Side-chain substitutions in a minibinder against bacterial dTTP/UTP pyrophosphatase

Target, a bacterial dTTP/UTP pyrophosphatase: MKKGNRVLLASQSPRRRELLKLLFADFGICVTNADETLPAGAPPGDAVREIALRKARAAVREHSDALVIAADTVVSIDRMILGKPRGAADAAQMLRRLSGRTHQVYTGVALCRGGHEESFFVKTDVAFAPLDECEIAWYLATDEPFDKAGAYGIQGYGARFITGIAGDYFNVMGLPVNAIYERLGEICR

Starting minibinder, 65 residues: QLNLSPRNYLVLKIGGKIEAFPKSEFSDEAIRLIVDARAEALDKGEKAEEKLRELIEYAKEEKRQ

Folding the sequences together gives this model.
Amino acid sequence: MKKGNRVLLASQSPRRRELLKLLFADFGICVTNADETLPAGAPPGDAVREIALRKARAAVREHSDALVIAADTVVSIDRMILGKPRGAADAAQMLRRLSGRTHQVYTGVALCRGGHEESFFVKTDVAFAPLDECEIAWYLATDEPFDKAGAYGIQGYGARFITGIAGDYFNVMGLPVNAIYERLGEICR
Amino acid sequence: QLNLSPRNYLVLKIGGKIEAFPKSEFSDEAIRLIVDARAEALDKGEKAEEKLRELIEYAKEEKRQ
């Protein structure tokens, strides 16, 4: 990282904060009021990439000398995008839809500094064991599902439902660390 | 408590407390209905908790017949 360059994470996600520490010793957090509405009809990767750009652009207007990093994550199955559940009933329905199947996690990332913008997405396949209703009830009782896309988290109690992944584990947590690392050489040049 | 296994127990958070019921006390269909009713109780508040408890007792009686 260049001397004098401030790094800002445009996200309130505790998981993304922890993951970004793997790349930067110091960085700030900024809150944005960017529109997080999914673009109509967009494939999941394009949707999260666009939303990540909106977040980064909102932050960089007030922090023009900083490298701003923003991200957005969705779960996709059956050509549907599953965001954070709207409540416990929605969470149960999401878990039933994911049960016994492979779904995709998409995280979009935007890197913005000065007038330079870069954005991309990463896809990771995640396979679920079949879940019965008692497992769903138990998981809802943990409160873990309610702030996560697809109503589950891979690093917590939801780990017991996952039989495998193909791709980047950190992408499923919400920040594709390697993909960002490889692109820092370009934006920091 | 969350240490009770969902393989053997229907574990629910009701009124802020974890309650567990032997899975064998219910049919599979009843379990699905209870899970849905519990999810609605979380979304809709305390009066739904009483209806949930009534459903649980009804489902136990139905299984015994």

The site on the target combined a mostly helical stretch, D132 to F146, with a neighbouring patch of G87, A88, A89 and R96. The binder's opening loop and first strand lay against target C134 and W138, while its helix ran past target E133 and R96 toward A88. Salt bridges joined binder K13, K23, R32 and D36 to target D143, D132, E133 and R96, respectively.

All structures and outcomes here were computed, not measured, with each effect judged by comparing predicted interfaces. Each variant was compared with its parent, the best design up to that point.

1. R32D, in the binder's helix, was predicted to bind far worse. R32 had formed a salt bridge with target E133 while resting against the like-charged target R96. With aspartate, the binder could not be placed reliably. A short acidic side chain probably sacrificed packing and repelled E133.

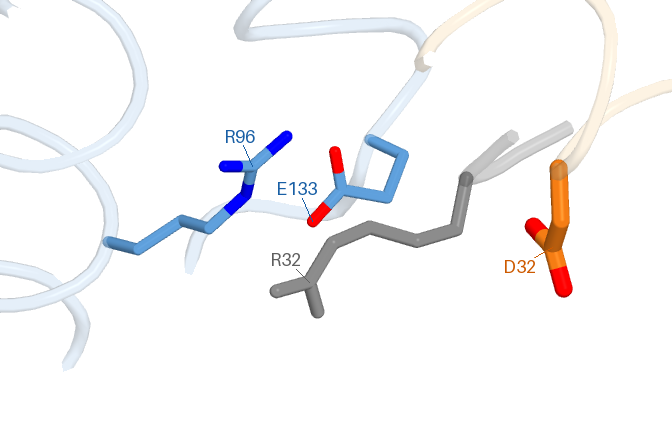
R32D is shown with the old side chain in gray, the new one in orange, and target R96 and E133 in blue. These views use one predicted model apiece and draw its polar contacts as dashes; only those that persist from model to model count as bonds in the text.

2. Q1G, at the binder's N-terminus, gave a variant predicted to bind better. Neither glutamine nor glycine touched the target consistently, so the contacts did not explain the gain. This variant became the parent.

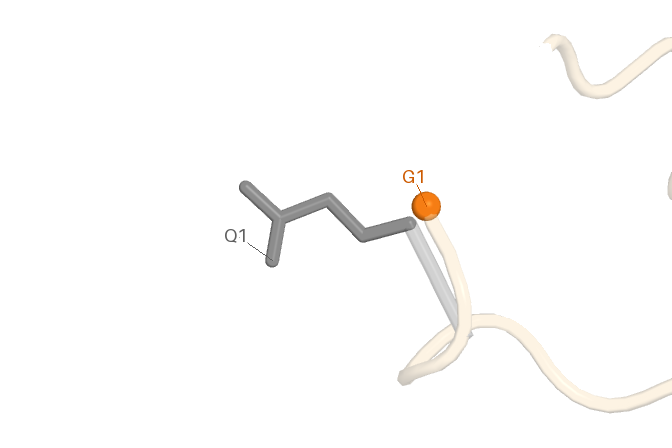
Q1G is shown, with no target residue near enough to draw.

3. With L10F in the first strand, predicted binding was far worse. Leucine had rested against target C134, whereas the phenylalanine variant had no dependable docking position. The rigid ring may have been too bulky for that space.

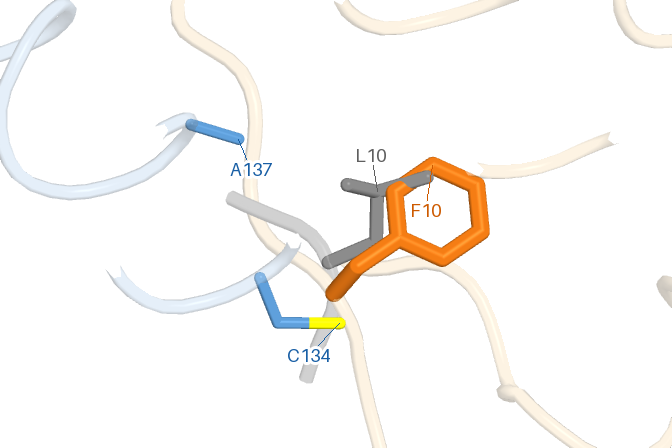
L10F is shown beside target C134 and A137.

4. K17E, a charge reversal in the second strand, was predicted to bind worse. Neither residue made a lasting contact with the target, which left the cause unclear.

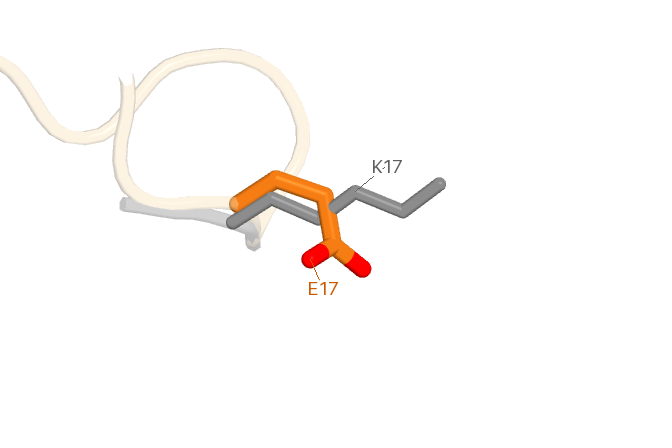
K17E is shown, with no target residue within drawing range.

5. The helix substitution A39V also made predicted binding worse. Valine lay against target A88 and A89, just as alanine had. Its extra bulk may have crowded a close approach, and its branched side chain is generally less suited to a helix.

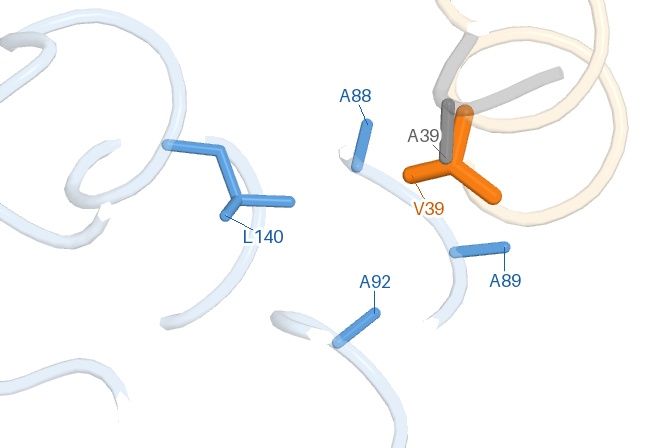
A39V is shown with target A88, A89, A92 and L140.

6. R38F, in the helix, was predicted to bind far better. Arginine had found no regular partner on the target, but phenylalanine settled against target A137, L140 and A141. Covering this nonpolar patch probably drove the gain, which came even though binder R32 lost its salt bridge with target E133. The parent now carried Q1G+R38F.

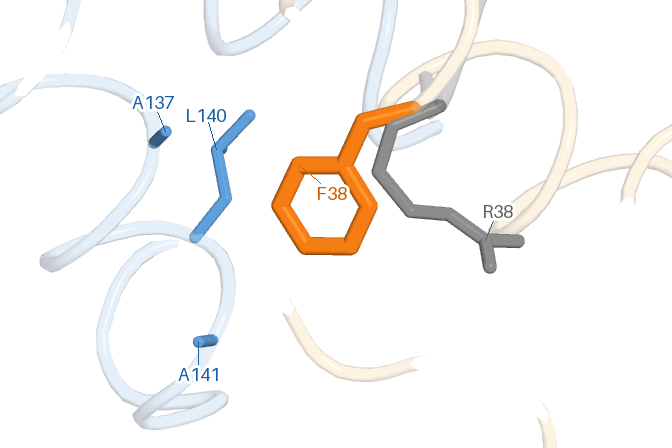
R38F is shown with target A137, L140 and A141.

7. Y9H, in the first strand, left predicted binding about the same. Both rings only grazed target C134, which suggested that neither contributed much to the interface. The substitution was not kept.

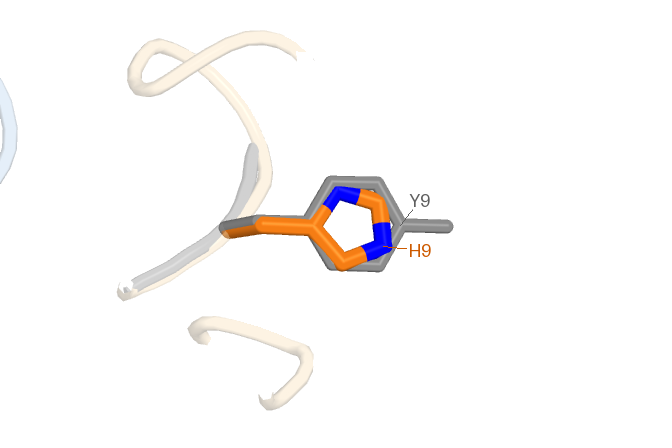
Y9H is shown, with no target residue close enough to include.

8. The helix variant R32K was predicted to bind about as well as the parent. Lysine still leaned on target E133 and kept a positive charge near target R96, although it no longer packed against R96. Beside the aspartate result, this suggested that charge or length mattered more than arginine's exact shape. The parent retained R32.

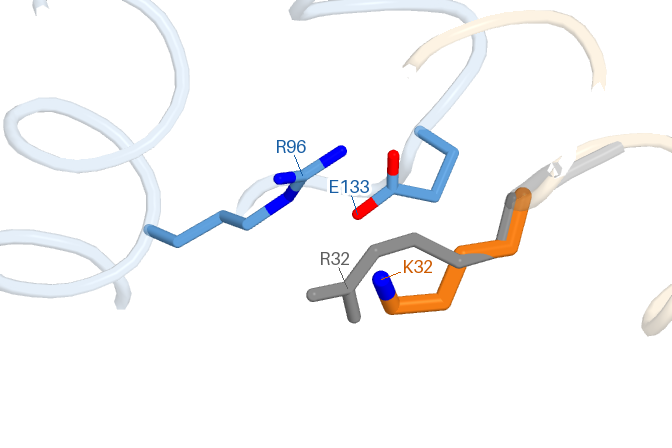
R32K is shown beside target R96 and E133.

9. For D43R, further along the helix, the prediction was worse binding. Aspartate had touched target G87 and A88 and hydrogen-bonded to the backbone of A88 and A89. Arginine instead paired with target D143. Binder R32 also regained its salt bridge with target E133, and binder L42 met target F146. These additions apparently could not replace the backbone hydrogen bonds, which a short carboxylate is well suited to accept.

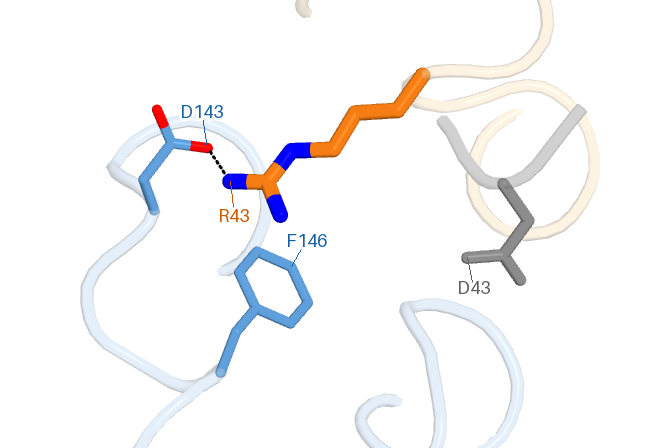
D43R is shown with target D143 and F146, the old binder laid onto the new pose.

10. L4I, in the opening loop, made little difference to predicted binding. Leucine had brushed target W138, while isoleucine formed a hydrogen bond to it through the binder's backbone. The added contact brought no clear benefit, and L4 stayed.

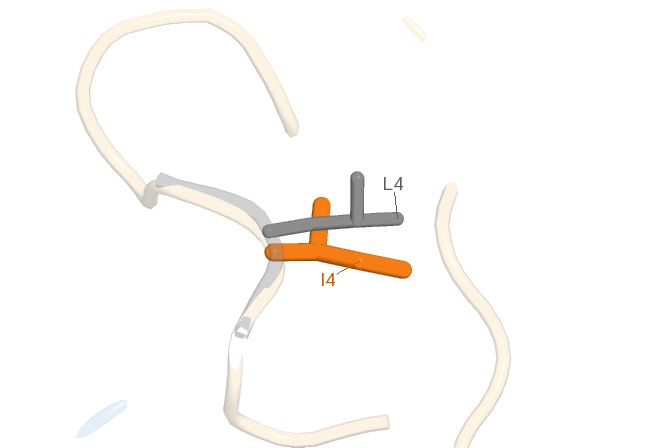
L4I is shown, with no target residue near enough to draw.

11. L10N, in the first strand, was predicted to bind far worse. Asparagine still touched target C134, but the binder shifted. Binder L2 lost its backbone hydrogen bond and packing with target W138, and binder P6 left target C134. Binder R7 and I31 gained contacts with target E135 and E133, respectively. A polar amide seemed a poor replacement for a nonpolar anchor that helped position the opening loop.

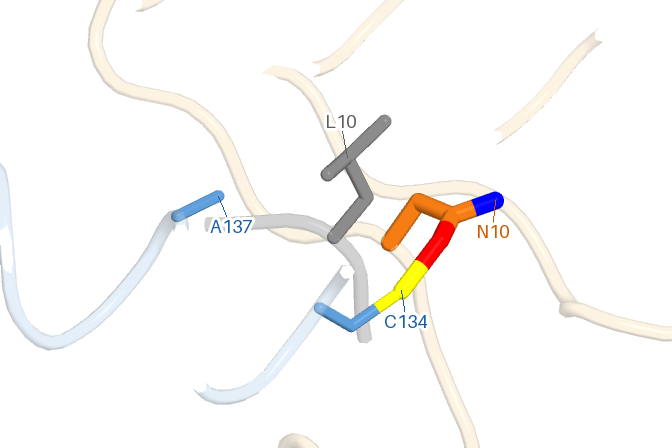
L10N is shown with target C134 and A137.

12. With I31F in the helix, predicted binding was essentially unchanged. Phenylalanine kept isoleucine's contact with target C134 and also reached target E133. There appeared to be room for a ring but little reward for it, so the parent kept I31.

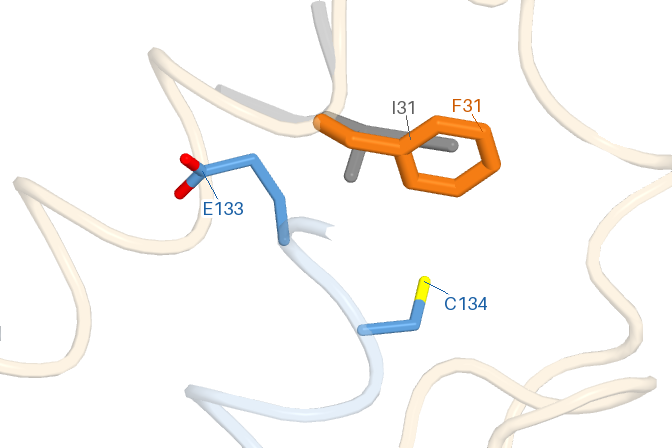
I31F is shown beside target E133 and C134.

13. The loop variant P6F was predicted to bind worse. Proline had nestled against target C134, E135 and W138, and phenylalanine retained only E135 and W138. The lost contact may have been responsible, as may the loss of proline's restraint on the loop backbone.

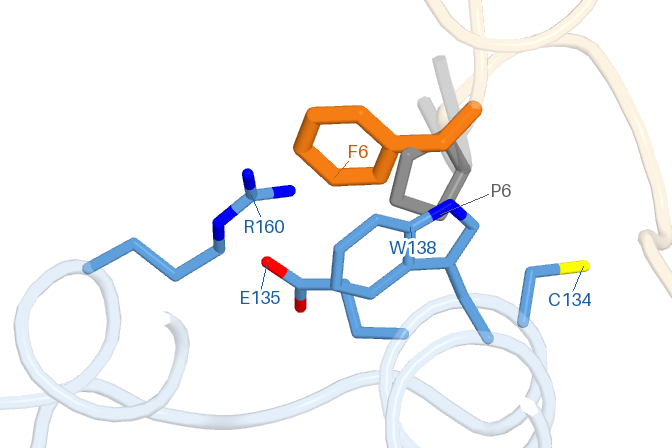
P6F is shown with target C134, E135, W138 and R160.

14. Far worse binding was predicted for V35W, in the helix. Valine had sat against target E133 and A137, and with tryptophan no trustworthy arrangement of the complex emerged. The large indole probably could not fit between the binder and target helices.

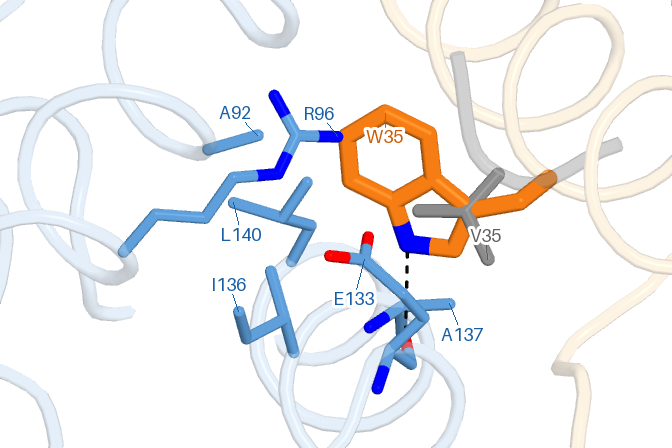
V35W is shown with target A92, R96, E133, I136, A137 and L140.

15. L10M, in the first strand, was predicted to bind much like the parent and was not carried forward. Methionine preserved the packing against target C134. Together with the phenylalanine and asparagine variants, this pointed to a need for a nonpolar, nonaromatic side chain of roughly leucine's size.

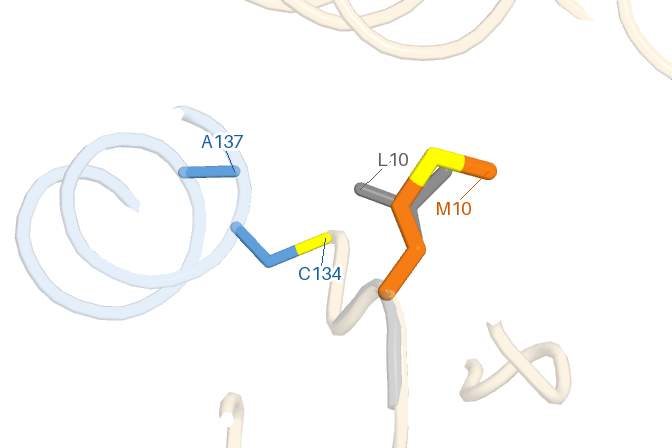
L10M is shown beside target C134 and A137.

16. D36Y, in the helix, produced no clear change in predicted binding. Tyrosine packed against target R96 in place of aspartate's salt bridge, and binder R32 lost both its packing and its like-charge proximity to R96. Losses and gains may have cancelled out. The parent retained D36.

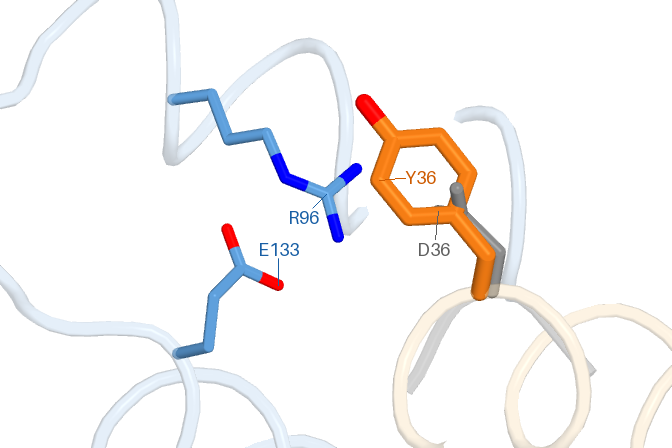
D36Y is shown with target R96 and E133.

The best design overall carried Q1G+R38F. It had a confidently modelled interface and was predicted to bind far better than the starting design.

Final minibinder: GLNLSPRNYLVLKIGGKIEAFPKSEFSDEAIRLIVDAFAEALDKGEKAEEKLRELIEYAKEEKRQ

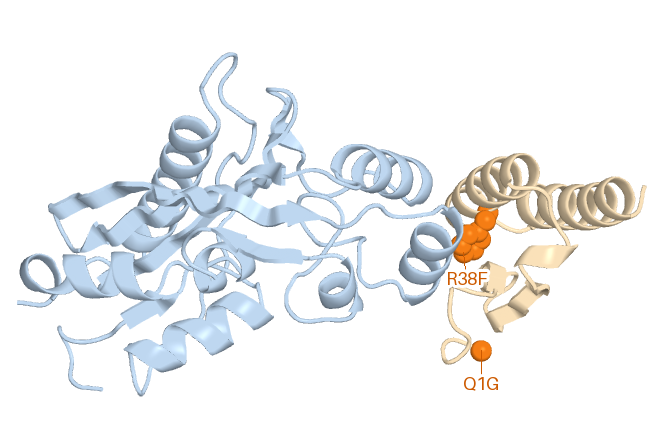
The whole final complex is shown with the target in pale blue, the binder in pale orange, and the Q1G+R38F substitutions as orange spheres.

For this target, the predictions favored closely fitted nonpolar contacts along the helix bearing C134 and W138. The largest gain came from phenylalanine at binder position 38, over target A137, L140 and A141. They also favored leucine or methionine at binder position 10, proline at 6, a compact valine at 35 and a small alanine at 39. Glycine at binder position 1 helped for no evident reason.

Among the binder's polar residues, the predictions favored aspartate at 43, against the backbone of target A88 and A89, and arginine or lysine at 32, beside target E133. Binder positions 4, 9, 31 and 36 each tolerated the one alternative tried. Binder L2, V11, K13, K23 and L42 also contacted the target, but their importance was not tested. The binder substitutions to avoid, by these predictions, were added bulk at 6, 35 or 39, an aromatic ring or polar amide at 10, an acid at 17 or 32, and arginine at 43.